Designing a minibinder against a DUF4174 domain-containing protein

An arginine on a loop, offering a positive charge, a long side chain and a backbone open to hydrogen bonds, marks this site on a DUF4174 domain-containing protein from Rhodobacterales. All structures and outcomes here are computational predictions, judged at the interface rather than measured.

Target sequence: MHKYLICLALLAASPLMAQEASSAESTAAEATDGLFPSERPDSIDALKWEKRVLLVFADSPNDPNFRRQIEALREDPGPMIDRDIVVFTDTVPEDATPLRETFRPRGFMLVLVGKDGQIKLRKPFPWDVREISRSIDKTELRQQEIRDQQGNASRGTTPN

Starting binder, 64 residues: NPFNFYGEWEGMSDEEKVDVMAQYFAYLVDEKGYEREESKEYTSELFPDEVDVEEVYERYKEQQ

Backbone model:
């Protein structure tokens, strides 16, 4: 509502400003939603070797576990972004989405899929950002990513 | 009634982990109505290297 009112005040006279505001809004939304993409795919196969995927399933958007998990991720997104995570949610089991068919959650379920497409954890309760990070940091791929970053920093040329 | 857990999993003893998973198993069977054999297989997938589902099932039975 407040963003809408501000945009209305600025856009009343300018179609080009509406395009720029829409473009800036899309860029800002993409930057702030980099951890939480606006579209949930039917399959995460296209993300293989690009992203780690965190799936948060619940039977309702009002599930206290769901709210607690999402709040934890929103309060401290940095460690997740650093590990190339994207988060998808599904709180409507009646939709019977393809991701629900693939992962078959029961009640609240947190699933982490590695960049190799393999399930790395399935938890029936929320995990905070530190616990998720530690789970990732134990993997060989993450340890190699860290070594590559240190090697690049040692050579002093290109980051990541 | 959803299953709730408010501890730090990695700091827990093996015994405590089995207790928590037995409570989750009870949630699946007693609250959600899943069959015991199906729930046992499902639960075995959650912590395959940390928690023995046979211990979870025995613990659940002891608590009935």
């Amino acid at each position: 509502m407040h963003k809408y009112l501000i945009c209305l005040a600025l856009l009343a006279a300018s179609p080009l400003m509406a395009q720029e505001a829409s473009s800036a809004e899309s860029t800002a939304a993409e930057a702030t939603d980099g951890l939480f993409p606006s579209e949930r795919p039917d399959s995460i196969d296209a993300l293989k070797w690009e992203k780690r995927v965190l799936l948060v399933f619940a039977d309702s958007p009002n599930d206290p576990n769901f709210r607690r998990q999402i709040e934890a991720l929103r309060e401290d997104p940095g460690p997740m972004i650093d590990r190339d995570i994207v988060v998808f949610t599904d709180t409507v089991p009646e939709d019977a989405t393809p991701l629900r068919e693939t992962f078959r959650p029961r009640g609240f379920m947190l699933v982490l899929v590695g960049k190799d497409g393999q399930i790395k954890l399935r938890k029936p309760f929320p995990w905070d950002v530190r616990e998720i990070s530690r789970s990732i940091d134990k993997t060989e791929l993450r340890q190699q990513e860290i070594r590559d970053q240190q090697g690049n920093a040692s050579r002093g040329t290109t980051p990541n | 009634n959803p299953f709730n857990f408010y501890g730090e999993w990695e700091g827990m003893s093996d015994e405590e982990k089995v207790d928590v998973m037995a409570q989750y198993f009870a949630y699946l069977v007693d609250e959600k109505g899943y069959e015991r054999e199906e729930s046992k297989e499902y639960t075995s997938e959650l912590f395959p290297d940390e928690v023995d589902v046979e211990e979870v099932y025995e613990r659940y039975k002891e608590q009935q």

That arginine is the target's Arg106, initially surrounded by the binder's Tyr24, Tyr34, Glu38 and Tyr42. The binder's Phe3, Phe5, Trp9 and Phe47 gather on a patch formed by the target's Pro124 and Phe125. Each round mutates the best design so far and is compared with it.

Problem 1. What happens with glycine in place of Asn4 and glutamine in place of Phe5?

Solution. The binder is predicted to bind more weakly, and both mutations are dropped. In its opening loop, Asn4 only grazes the target, while Phe5 rests on target Phe125 and hydrogen bonds through its backbone to target Arg68. The variant cannot be placed reliably, so its contacts are unknown.

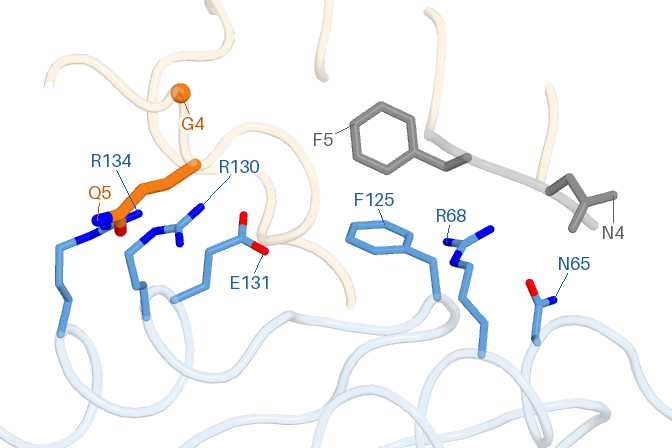
Glycine in place of Asn4 and glutamine in place of Phe5 near target Asn65, Arg68 and Phe125, with old side chains gray, new ones orange and target residues blue. Throughout, dashed lines are the polar contacts of just the one model drawn; the text follows the consensus of the predictions, so the two can differ.

Problem 2. What about valine in place of Phe5 and phenylalanine in place of Leu46?

Solution. The pair comes out behind in the prediction and is discarded. Leu46, on the second helix, lies against target Met109, Arg122 and Pro124. A ring might crowd that spot, but there is no dependable model of the new complex.

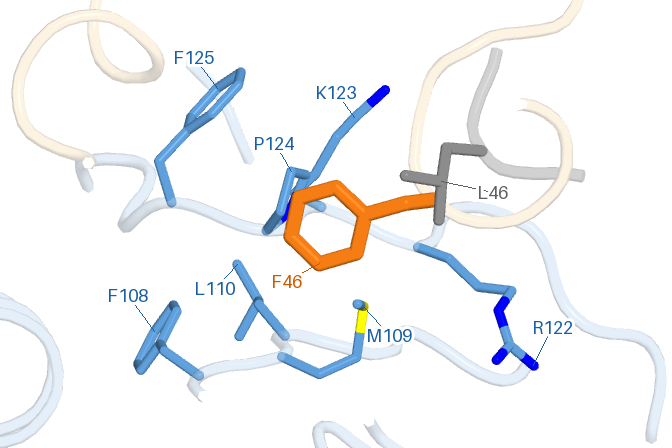
Phenylalanine in place of Leu46, near target Met109, Arg122 and Pro124.

Problem 3. How does the binder fare with tyrosine in place of Phe5 and phenylalanine in place of Tyr6?

Solution. The swap is predicted to weaken binding and is not kept. Tyr6 leans on target Arg68 and hydrogen bonds to it. Losing its hydroxyl may matter, though the variant's placement is uncertain and either mutation could be responsible.

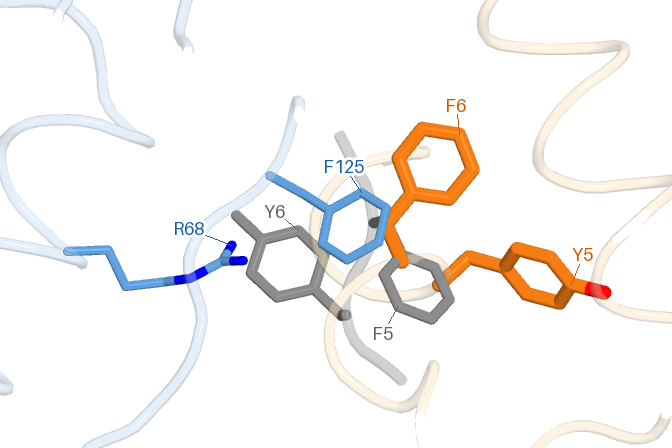
Tyrosine in place of Phe5 and phenylalanine in place of Tyr6, with target Arg68 and Phe125.

Problem 4. What follows from lysine in place of Arg36 and phenylalanine in place of Thr43?

Solution. This design is predicted to bind far more tightly and becomes the best design so far. Neither second-helix position keeps steady contact with the target, before or after. Elsewhere, binder Glu8 gains a salt bridge to target Arg130, Val20 meets target Phe125, and Ser39 hydrogen bonds to target Arg106, while Leu46 leaves target Pro124 and Phe47 leaves target Phe125. The benefit seems indirect, perhaps through the way the binder's helices settle.

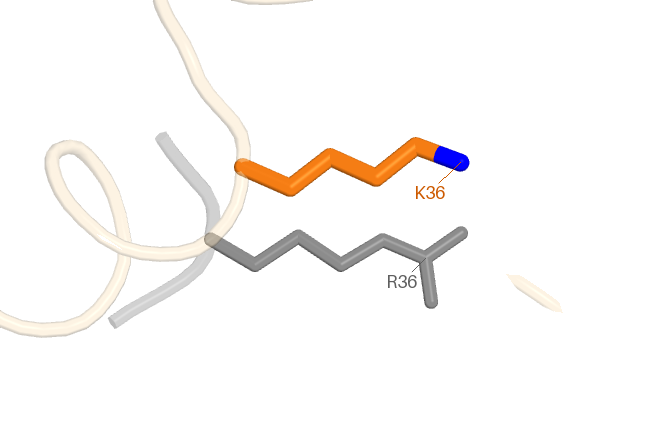
Lysine in place of Arg36, with no target residue near enough to draw.

Problem 5. What is the effect of arginine in place of Phe5 and leucine in place of Glu10?

Solution. They are predicted to diminish binding greatly and are dropped. Arg5 gives up the contact with target Phe125, and position 10 trades a salt bridge with target Lys138 for contact with target Glu131. Despite some gains elsewhere, binder Glu8 loses its salt bridge and Trp9 loses its hold on target Trp127 and Glu131. A more positive loop plausibly suits this basic surface poorly.

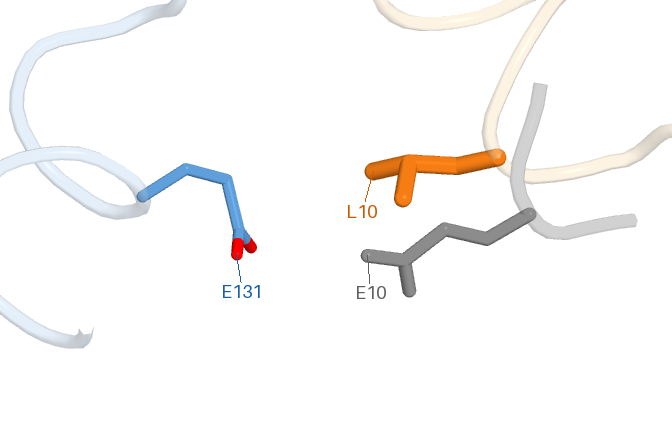
Leucine in place of Glu10, beside target Glu131.

Problem 6. What comes of phenylalanine in place of Val20 and leucine in place of Lys40?

Solution. Predicted binding is weaker, so neither stays. Position 20, on the first helix, touches target Phe125 with either side chain, and position 40 has no lasting target contact. Binder Phe3 comes away from target Pro124 and Phe125, suggesting that the larger ring displaces it.

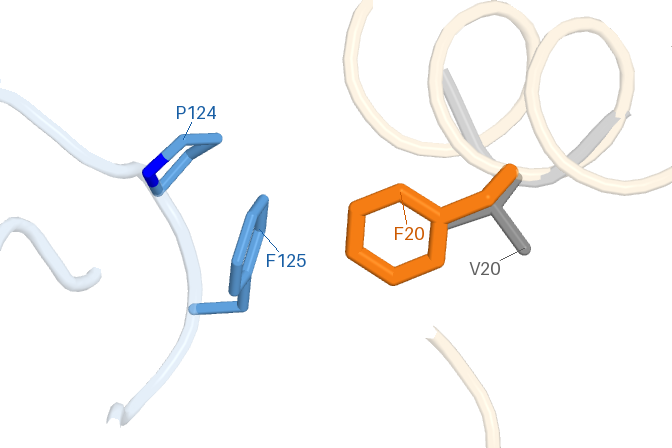
Phenylalanine in place of Val20, with target Pro124 and Phe125.

Problem 7. What happens with aspartate in place of Trp9 and glutamine in place of Tyr42?

Solution. The variant comes out far behind in the prediction and is set aside. Trp9 covers target Lys123, Phe125 and Trp127. Tyr42, on the second helix, lies along target Arg106 and hydrogen bonds to the target backbone there and at Arg104. No reliable complex emerges, possibly because both patches lose an aromatic partner at once.

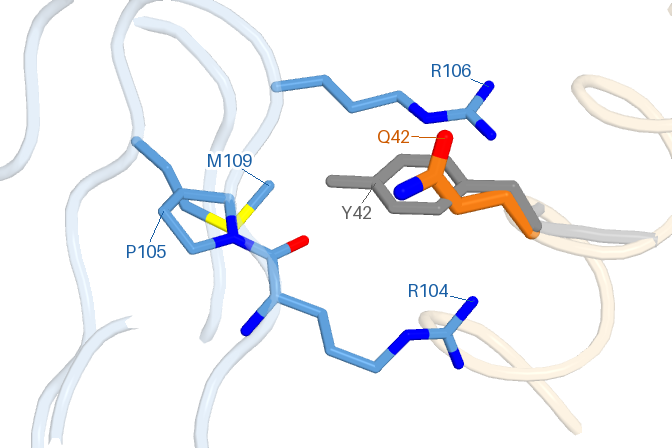
Glutamine in place of Tyr42, near target Arg104, Pro105 and Arg106.

Problem 8. How about leucine in place of Phe5 and phenylalanine in place of Tyr42?

Solution. This pair is predicted to weaken binding sharply and is rejected. Leucine removes the ring touching target Phe125, and phenylalanine lacks the hydroxyl that Tyr42 can offer the target backbone. That hydroxyl is a reasonable suspect, but the mutations come together and the new arrangement is unresolved.

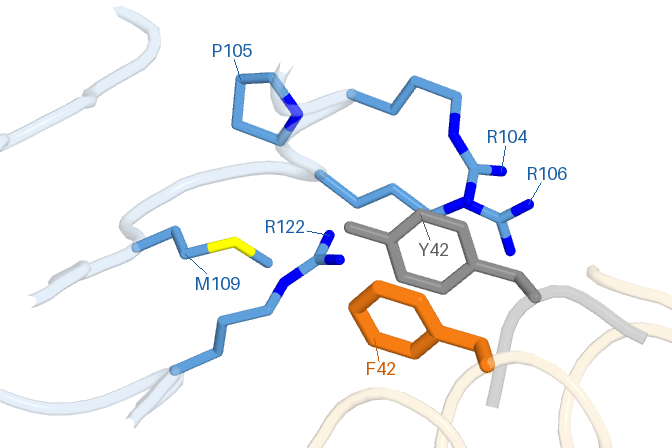
Phenylalanine in place of Tyr42, near target Arg104, Arg106 and Met109.

Problem 9. What do asparagine in place of Phe3 and aspartate in place of Glu45 do?

Solution. Predicted binding is about the same, and the best design so far stands. Asn3 loses Phe3's contacts with target Asn65, Pro124 and Phe125, while Asp45 preserves the second helix's salt bridge to target Arg104. Gains elsewhere, including a bridge from binder Glu38 to target Arg106, may compensate.

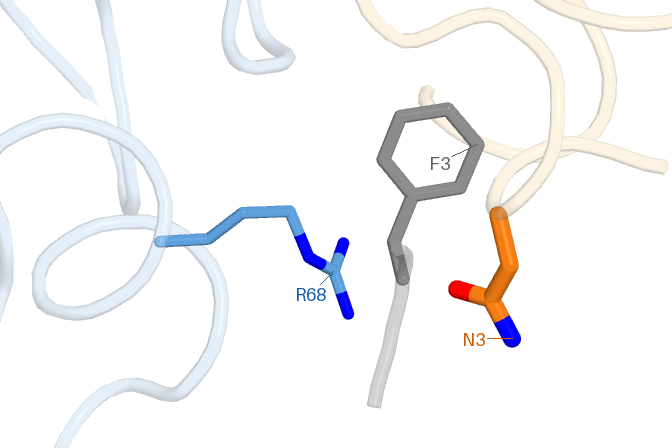
Asparagine in place of Phe3, with target Arg68.

Problem 10. What results from arginine in place of Glu38 and asparagine in place of Phe47?

Solution. The binder is predicted to bind far more weakly, and both are dropped. Glu38 only brushes target Arg106 here, while the loop residue Phe47 sits against target Arg122 and Pro124. Charge repulsion and lost nonpolar surface are plausible causes, though the variant has no trustworthy placement.

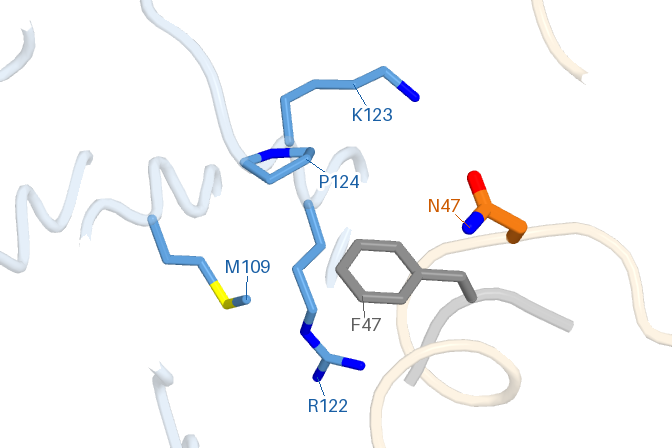
Asparagine in place of Phe47, near target Met109, Arg122 and Pro124.

Problem 11. How does the design fare with aspartate in place of Glu8 and lysine in place of Tyr24?

Solution. It falls far behind in the prediction and is discarded. Where Glu8 pairs with target Arg130, the shorter Asp8 sits near the like charge of target Glu131. On the first helix, Lys24 keeps tyrosine's contacts with target Pro124 and the Arg106 backbone, adding a hydrogen bond to the backbone of target Phe108. However, binder Phe3 loses its packing and Glu10 its salt bridge, so a disturbed opening loop may be the cost.

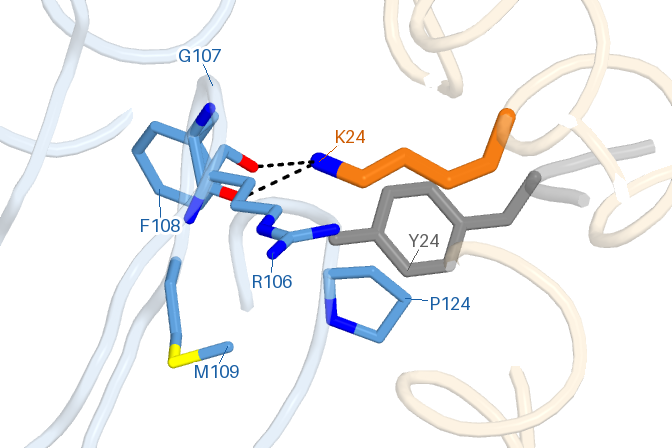
Lysine in place of Tyr24, with target Arg106, Phe108 and Pro124.

Problem 12. What does methionine in place of Phe5 do?

Solution. It leaves predicted binding essentially level and is not adopted. Met5 does not maintain the contact with target Phe125, and target Arg106 exchanges a hydrogen bond with binder Ser39 for a salt bridge with binder Glu38. The ring appears dispensable here, which cautions against blaming earlier paired mutations on its loss alone.

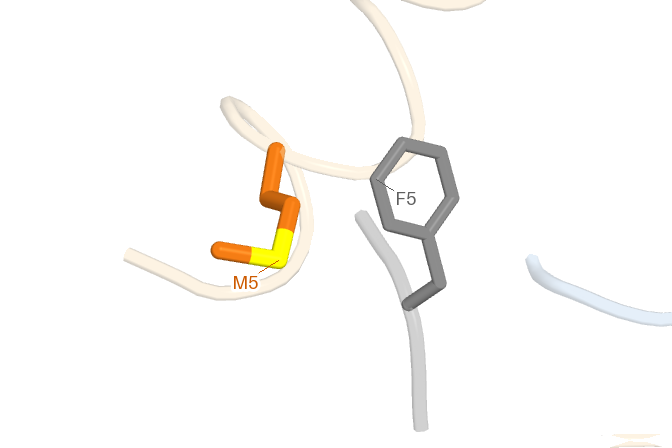
Methionine in place of Phe5, with no target residue near enough to draw.

Problem 13. What happens with tyrosine in place of Trp9?

Solution. The mutation is predicted to strengthen binding and is carried forward. Tyr9 still touches target Phe125 and hydrogen bonds through its backbone to target Glu131, but no longer covers target Lys123 and Trp127. Binder Glu10 now engages those residues, and Glu38 bridges to target Arg106. The smaller ring may give its neighbor room.

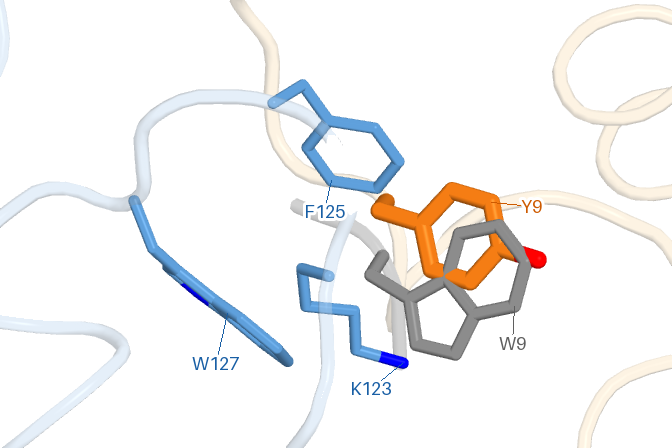
Tyrosine in place of Trp9, with target Lys123, Phe125 and Trp127.

Problem 14. What about lysine in place of Glu10 and leucine in place of Glu38?

Solution. Together they are predicted to diminish binding greatly, and neither stays. The variant yields no reliable complex, but neither new side chain could sustain the salt bridges from Glu10 to target Lys123 and from Glu38 to target Arg106, a likely explanation.

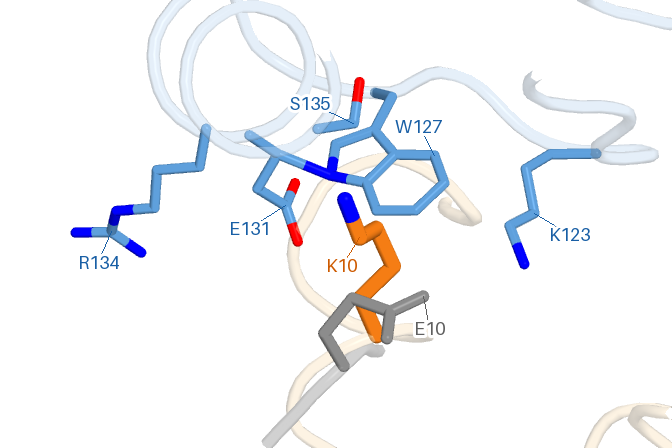
Lysine in place of Glu10, near target Lys123, Trp127 and Arg134.

Problem 15. What follows from arginine in place of Glu10 and valine in place of Glu50?

Solution. The variant is predicted to bind more weakly and is dropped. Both loop glutamates pair with target Lys123. Val50 makes no lasting contact, and Arg10 finds target Glu131 but sits close to the target's positive Arg130 and Arg134, probably a poor exchange.

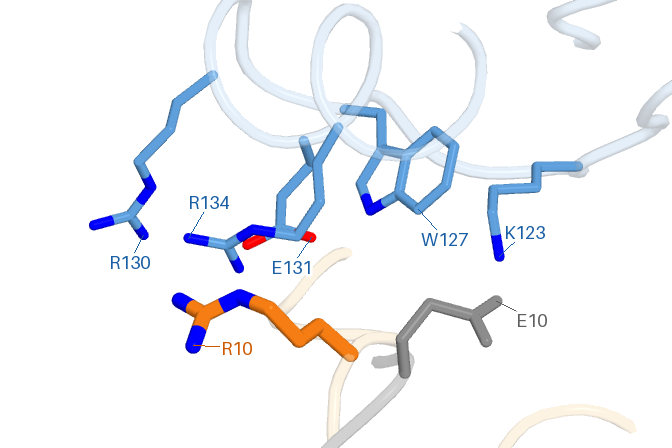
Arginine in place of Glu10, with target Lys123, Arg130, Glu131 and Arg134.

Problem 16. What is the effect of aspartate in place of Glu50?

Solution. The prediction is about even, so Glu50 remains. Aspartate keeps the salt bridge to target Lys123, which binder Tyr9 now also touches. Either length of acid seems adequate.

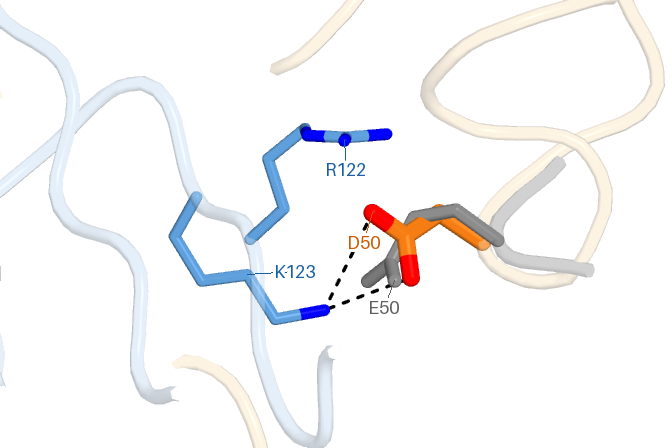
Aspartate in place of Glu50, beside target Arg122 and Lys123.

Problem 17. What comes of arginine in place of Tyr34?

Solution. It is predicted to weaken binding severely and is rejected. Tyr34, in the loop between the helices, rests against target Arg106. The new contacts cannot be established, but replacing a ring with a positive charge beside an arginine probably turns packing into repulsion.

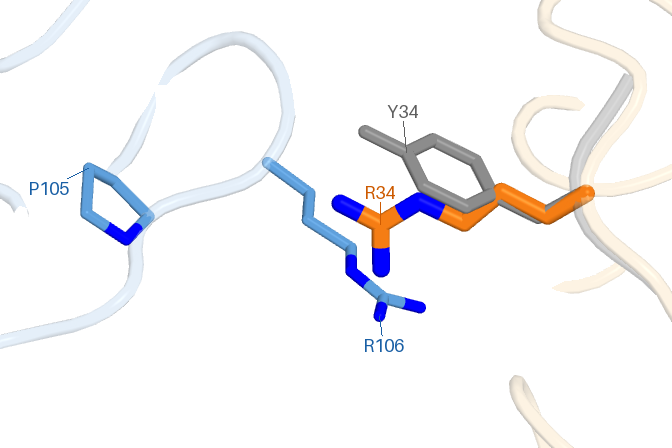
Arginine in place of Tyr34, near target Pro105 and Arg106.

Problem 18. How does the binder fare with asparagine in place of Glu8 and tryptophan in place of Phe47?

Solution. It comes out ahead in the prediction, and both mutations are kept. Asn8 gives up the bridge to target Arg130 and only skims target Glu131. Trp47 retains contact with target Met109, Arg122 and Pro124 and adds a hydrogen bond to the Arg122 backbone, while binder Tyr6 reaches target Trp127. Tryptophan's ring NH may explain the gain, although neither mutation is tested alone.

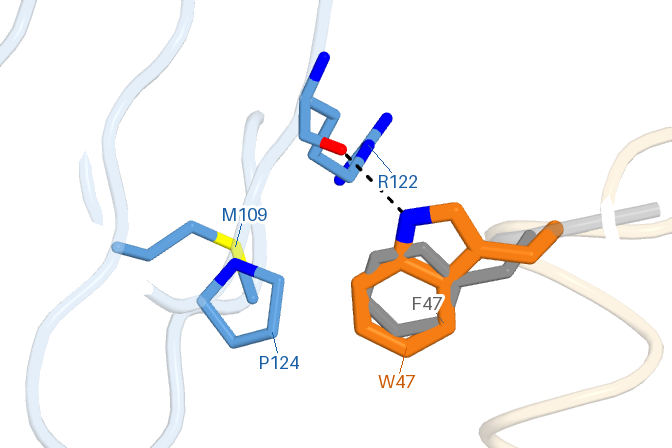
Tryptophan in place of Phe47, with target Met109, Arg122 and Pro124.

That design is the best overall and is predicted to bind far more tightly than the start. It carries Lys36 and Phe43 from round 4, Tyr9 from round 13, and Asn8 and Trp47 from round 18, and its interface is modelled with confidence.

Final sequence: NPFNFYGNYEGMSDEEKVDVMAQYFAYLVDEKGYEKEESKEYFSELWPDEVDVEEVYERYKEQQ

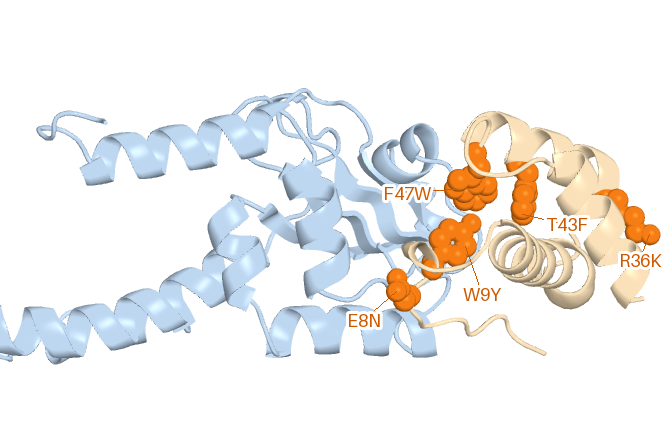
The whole final complex, with the target pale blue, the binder pale orange and side chains that differ from the start as orange spheres.

The predictions favor a binder that meets this target with aromatic rings and acids. Around target Arg106, they favor tyrosines at binder positions 24, 34 and 42, with those at 24 and 42 bonding to the target backbone. Along target Arg122 to Phe125, they favor tyrosine over tryptophan at 9 and, on the evidence of paired mutations, valine at 20 and tryptophan at 47. Acids at 10, 38, 45 and 50 complement target Lys123, Arg106 and Arg104, with aspartate tolerated at 45 and 50. Binder Lys36 and Phe43 help as a pair without steady target contact, while positions 3 and 5 can accept asparagine and methionine, respectively.

The clearest thing the predictions disfavor is arginine at 34. Paired mutations also argue against positive charge at 10, 24 or 38, removing the hydroxyl at 42, and small polar side chains at 9 or 47.